The target is a DUF2059 domain-containing protein from Oscillatoriales. Its modelled binding site combines a greasy stretch near the N-terminus with helices rich in methionine, leucine and phenylalanine, bordered by charged residues.

Target sequence: MLKRILFIGLTSSLFFLCPDVSNAQTSLVSSEVGVKVSQQIPEDKRQLIEEFLELTGGERTFQQVSQAMLSQMEQQFGAMLNSDLGSQQLSPQERQQMAANLSREMNRITQKYNRLFLERIDYQKIVEQVYYPLYDKYFSKEDLQVLIDFYQSPTGQKTIEVMPQLLQESIQRTTQVIGPTITSIMQEIIAEELKRLNR

The starting design is a three-helix minibinder of 82 residues: SREEMRDRAIEEKLRILRELKKDATPEERVLINFGISNLQQMQKIYAAMPDASPEEQASMARSIFVNIQGVDFAVEALMELL

This is the structural model for those sequences.
Amino acid sequence: MLKRILFIGLTSSLFFLCPDVSNAQTSLVSSEVGVKVSQQIPEDKRQLIEEFLELTGGERTFQQVSQAMLSQMEQQFGAMLNSDLGSQQLSPQERQQMAANLSREMNRITQKYNRLFLERIDYQKIVEQVYYPLYDKYFSKEDLQVLIDFYQSPTGQKTIEVMPQLLQESIQRTTQVIGPTITSIMQEIIAEELKRLNR
Amino acid sequence: SREEMRDRAIEEKLRILRELKKDATPEERVLINFGISNLQQMQKIYAAMPDASPEEQASMARSIFVNIQGVDFAVEALMELL
């Protein structure tokens, strides 16, 4: 009974109380640009924006950003899982079984989230409410034509083809280079905070 | 204020998770610690955010979103065990 009452207090989402998170999601998928999409943007400019998005894989990019944030959470859990189970005086078999159980729950929850996200996301609404207003705001028709011409060129196509892998390899290599430094900084900060609290 | 409500909500979740930890099984303890770690990281980010540049604030907000996902995961998984 006490655990159930305490647990109810955990179920409220912090999302609605964290306006900075709403702003970050708005910058990724902006709702503040307004919904006057098709009535205020000339048809020829909307067609240029659509062509640009088709050339650059706008839907795929949107899905990849969403996946990257979920993958970051999964990686953080994996690191904590290994560290915490190692400290609990468990046999190797018990540790492996508990890690498998918790990893299975992680996979189940994230797969459910992905399935619902893919089923419920309306990419055309994202195009109309986010991409049309943003690209109209920042680019002229002339700018969009120059971008389209570039991305149709051999170099433009190569950029589209290699950029996802280049970014992934860049993140991986950067993490390997700075990872130990980040860990050391975080351990030092935690130790200093514990000393401050124990004064 | 909205910042005060946010901070109280984070502290209340920390209080609850720490209370649940007292009788936690090994599996529950991993999930509780993961939730606590994410909430504490949110506190550190919010403490640093006023002094950050707009670009840094955007990166911090993305990290906060990942932290909230981690807390929600921990709560969902704990629901299965409790």

All structures and binding effects here come from computation, not measurement. Each step mutates the template, meaning the best binder so far, and is compared with it.

## Step 1: R2M, L20G and M42R

On binder helix 1, R2 rests against target P19, and L20 against target K3 and L6. M42, on helix 2, meets target L14. With these mutations, predicted affinity is severely compromised, and the template stays.

No reliable bound arrangement emerges, so the new contacts are unknown. Glycine may loosen helix 1, and arginine may put a charge against a greasy surface, but their effects cannot be separated.

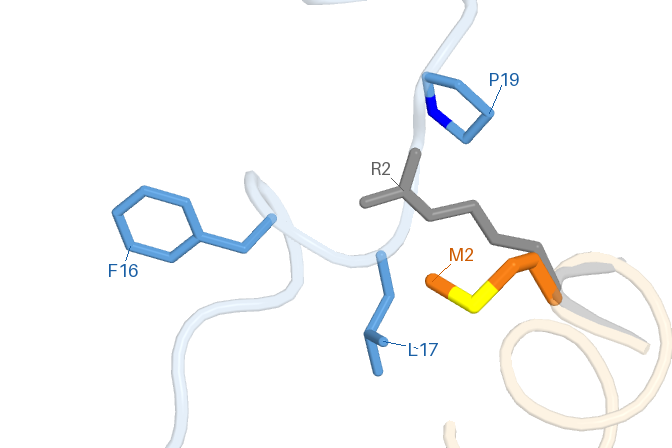
R2M overlaid on the template's pose, with the old side chain gray, the new one orange, and target F16, L17 and P19 blue. Throughout, dashed lines are the polar contacts of just the one model drawn; the description keeps to bonds found in a majority of the models.

## Step 2: A61T, Q69L and E80R

All three sit on helix 3. A61 grazes target D20 and V21, while Q69 skims target M69, L70 and M73. E80 forms a salt bridge with target R108 but lies near the like-charged E105. Here's the takeaway: predicted binding improves greatly, and this variant becomes the template.

L69 nestles against target M69, M73 and Y113, a patch that plausibly suits leucine better than a polar amide. R80 pairs with target E105, though it now sits near the positive R108, and T61 only brushes target P19. No single mutation can take the credit.

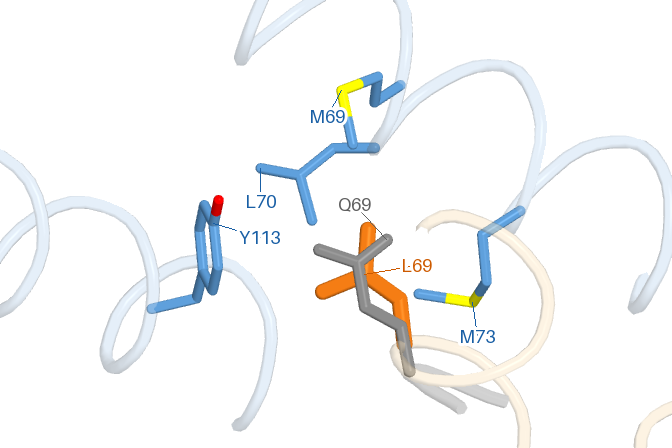
Q69L among target M69, L70, M73 and Y113.

## Step 3: D72G

D72, on helix 3, makes only glancing contact with target L14. As a result of D72G, affinity is predicted to rise, and the mutation joins the template.

G72 hardly reaches that leucine either, but binder I68 now packs against it. Elsewhere, binder K13 gains a hydrogen bond to target S12, while binder E76 loses a salt bridge to target K112. The likely benefit is removing a charge that is costly to shield from water beside a hydrophobic surface.

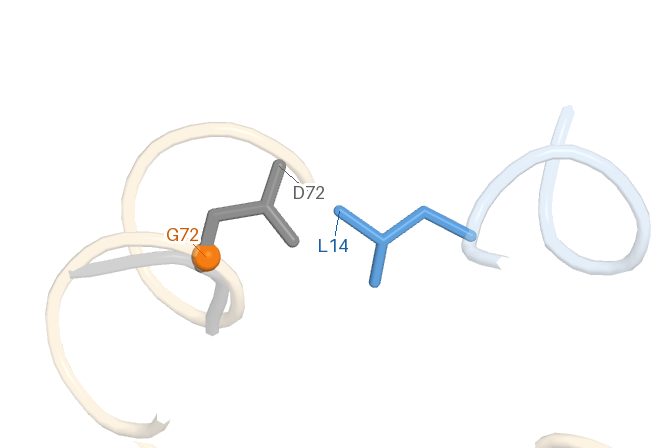
D72G beside target L14.

## Step 4: R2Q, I16M and F34I

On helix 1, R2 touches target D20, and I16 lies against target L6, G9 and L10. F34, on helix 2, contacts target M73, Q76, F77 and M80. If the binder takes on these mutations, its engagement is expected to be impaired, so the template stays.

Q2 and M16 keep the same partners. I34 holds target F77 and M80 and adds L81, but loses M73 and Q76. Binder R80 also loses its salt bridge. A smaller, branched side chain may be a poor substitute for the aromatic ring, though F34I is not tested alone.

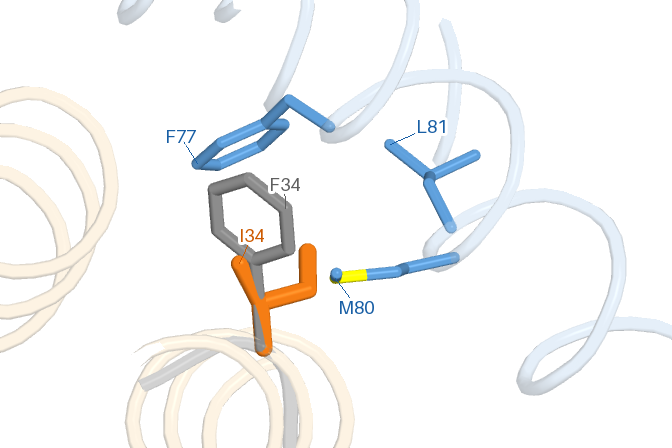
F34I near target F77, M80 and L81, with the old binder overlaid on the new pose.

## Step 5: M5R

M5, on helix 1, leans on target F16. Taken on its own, M5R appears binding-neutral in the prediction and is not carried forward.

R5 finds no lasting partner, which suggests that the methionine's contact contributes little.

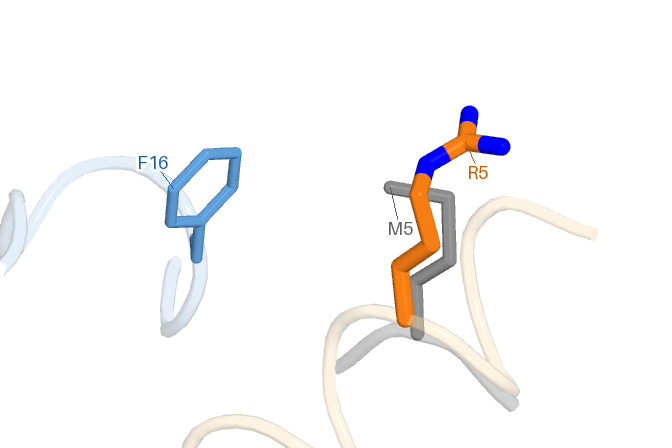
M5R beside target F16.

## Step 6: V66L

V66, on helix 3, sits against target M69, Q72 and M73. Predicted affinity with V66L is essentially unaltered, and the template keeps valine.

Leucine reaches the same residues, while neighbouring binder F65 loses touch with target M69. This spot seems to accept either hydrophobic shape.

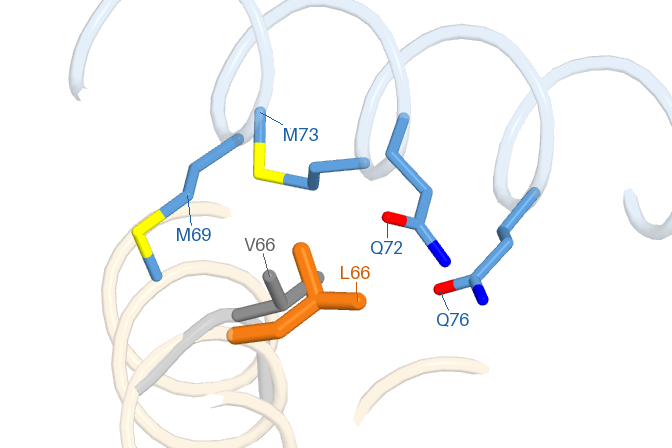
V66L with target M69, Q72, M73 and Q76.

## Step 7: K13M, M42I and S63Q

K13, on helix 1, hydrogen-bonds to target L10 and S12 and packs against L10 and L17. M42, on helix 2, also meets target L17, while S63, on helix 3, has no steady partner. The takeaway for this trio is that modelled binding holds steady, so the template is unchanged.

M13 lies against target L10, S13, L14 and L17. I42 draws back from target L17, and Q63 hydrogen-bonds to target Q72. The gains and losses may simply cancel.

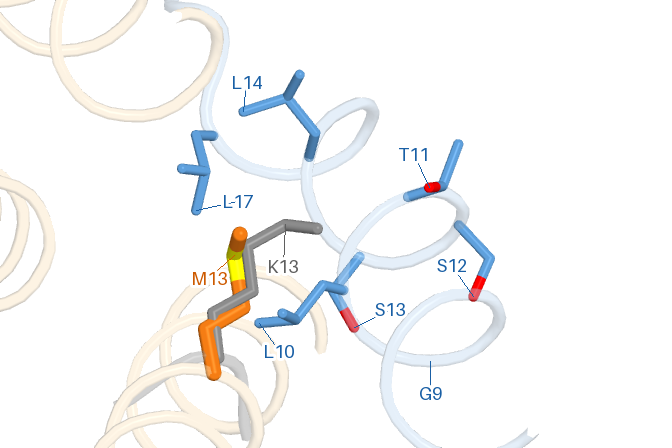
K13M along the target stretch from G9 to L14, plus L17.

## Step 8: E19D

E19, on helix 1, rests on target L6. As a result of E19D, computed affinity is neither gained nor lost, and glutamate stays.

The shorter aspartate keeps the charge but scarcely reaches the leucine, so that contact is probably dispensable.

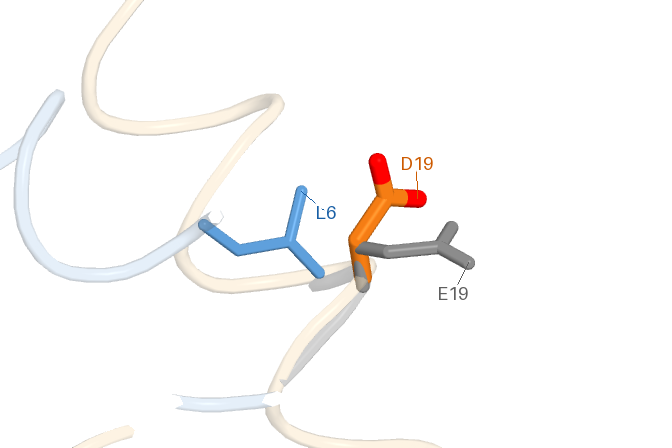
E19D beside target L6.

## Step 9: L20K, G70A and M79E

L20, on helix 1, contacts target K3, L6 and F7. On helix 3, G70 skims target M73 and M79 meets target T11. If the binder takes on all three mutations, its engagement is predicted to be preserved. None is carried forward.

K20 and E79 both lie against target F7, and A70 settles onto target M73. Binder E28 loses its salt bridge to target K3. The carbon stems of lysine and glutamate may replace some of the hydrophobic contact, or alanine may offset a loss.

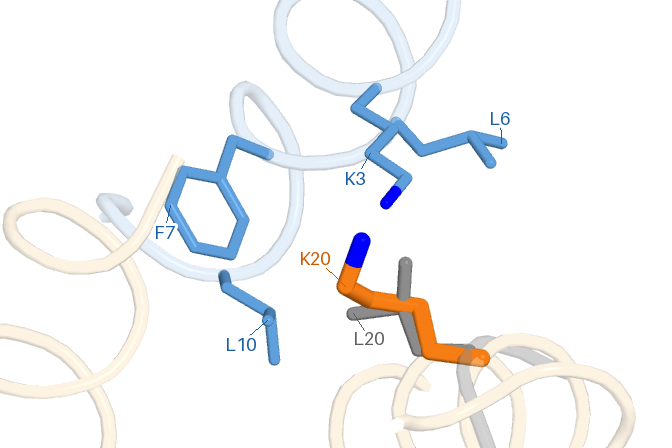
L20K with target K3, L6, F7 and L10.

## Step 10: I64A

I64, on helix 3, touches P19 in a target loop. By itself, I64A appears neutral for predicted binding, and the template stays.

Alanine still reaches the proline, and binder T61 now packs there too, perhaps making up for the lost bulk.

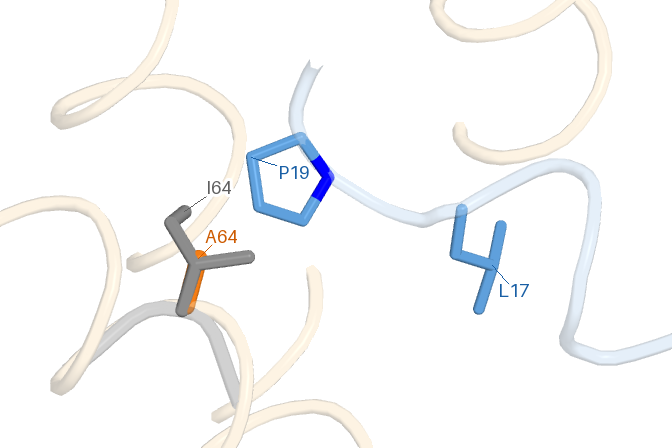
I64A near target L17 and P19.

## Step 11: A9L

A9, on helix 1, lightly brushes target F16 and L17. Modelled affinity with A9L is about the same, so alanine remains.

Leucine makes fuller contact with both, while binder F65 slips off target M69. The contacts do not clearly explain why the extra packing brings no benefit.

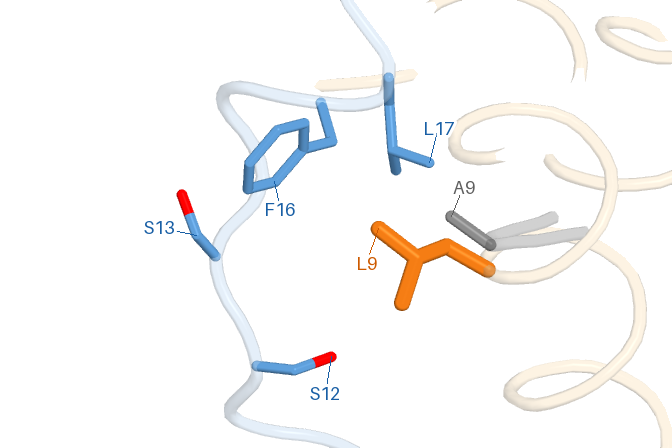
A9L with target S12, S13, F16 and L17.

## Step 12: R2Q

R2, at the start of helix 1, lies against target D20. Here's the takeaway for R2Q alone: predicted binding holds steady, and the template keeps arginine.

Glutamine only grazes the aspartate, so this contact seems minor. That points to I16M, F34I or the combination as the cause of the setback in step 4.

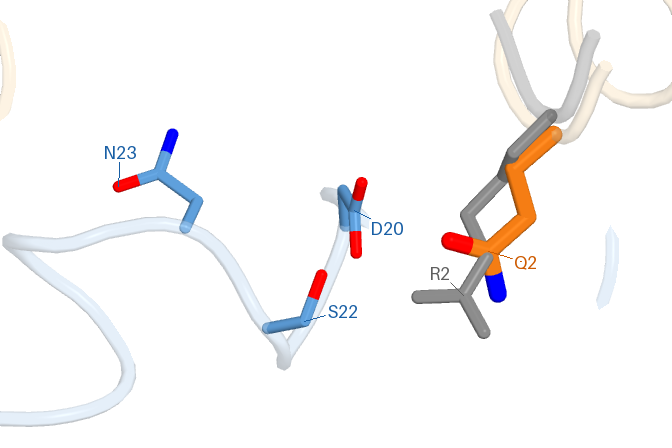
R2Q near target D20, S22 and N23.

## Step 13: R6Q

R6, on helix 1, packs against target L17. With R6Q, affinity is expected neither to rise nor to fall, and the template is unchanged.

Q6 instead hydrogen-bonds to the backbone of target C18, apparently an even trade.

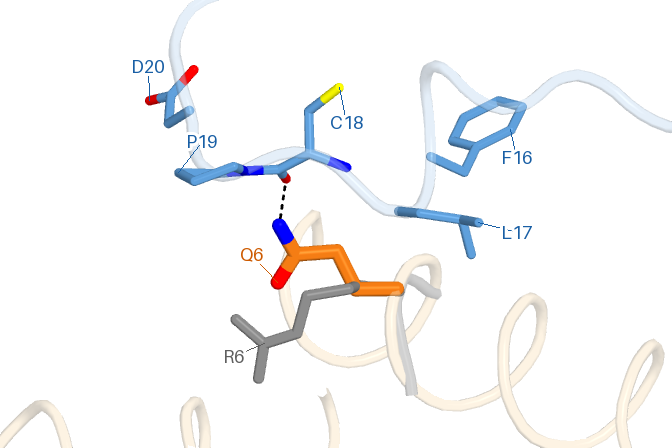
R6Q along the target stretch from F16 to D20.

## Step 14: L69F

L69, on helix 3, sits among target M69, L70, M73 and Y113. If the binder takes on L69F, its modelled engagement is preserved, and leucine stays.

Phenylalanine keeps all those partners, and binder R29 gains a salt bridge to target D84. The patch seems to have room for a ring without rewarding it.

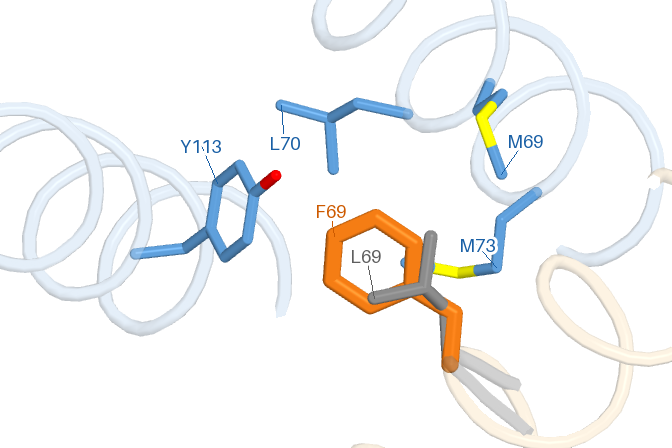
L69F among target M69, L70, M73 and Y113.

## Step 15: R29Q

R29, on helix 2, makes only faint contact with target D84 and Q88 in the template. Taken on its own, R29Q is predicted to be binding-neutral and is not adopted.

Glutamine touches the same residues just as lightly, suggesting that a positive charge is optional here.

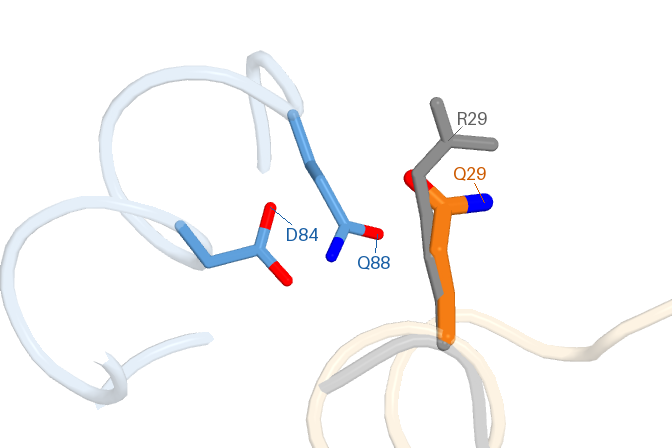
R29Q near target D84 and Q88.

## What this target wants

The best design overall comes from step 3. It carries A61T, Q69L, D72G and E80R, and is predicted to bind far better than the start.

Final sequence: SREEMRDRAIEEKLRILRELKKDATPEERVLINFGISNLQQMQKIYAAMPDASPEEQASMTRSIFVNILGVGFAVEALMRLL

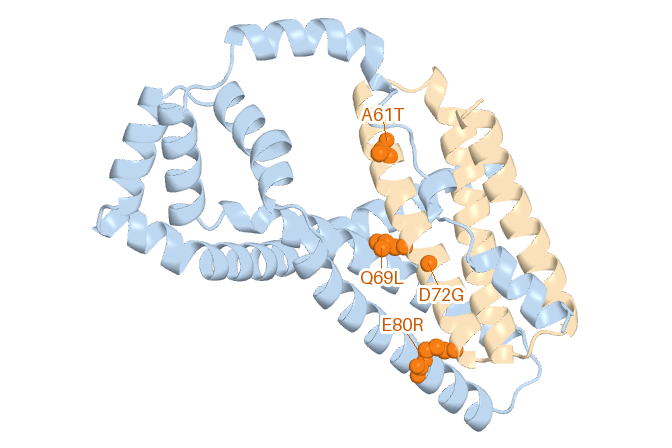
The final complex, with the target pale blue, the binder pale orange, and side chains that differ from the start as orange spheres.

The predictions favor a broad hydrophobic face. On binder helix 3, that means leucine or phenylalanine at 69 against target M69, M73 and Y113, valine or leucine at 66, and glycine over aspartate at 72, beside target L14. Binder V30, L31, F34 and F73 gather around target F77, while binder I16 covers target L6 and L10. Of these, 30, 31 and 73 are never varied, so their roles rest on modelled contacts alone.

Polar partners complete the modelled interface: binder E28 with target K3, N33 with target D84, E76 with target R108, and R80 with target E105. Binder positions 2, 5, 6, 9, 19, 29 and 64 each tolerate the single substitution tried.

The predictions argue for keeping I16 and F34, and against glycine at 20 or arginine at 42, although those warnings come from grouped mutations. Overall, they favor keeping charge away from the target's greasy surface around L14, and show little reward for simply adding bulk.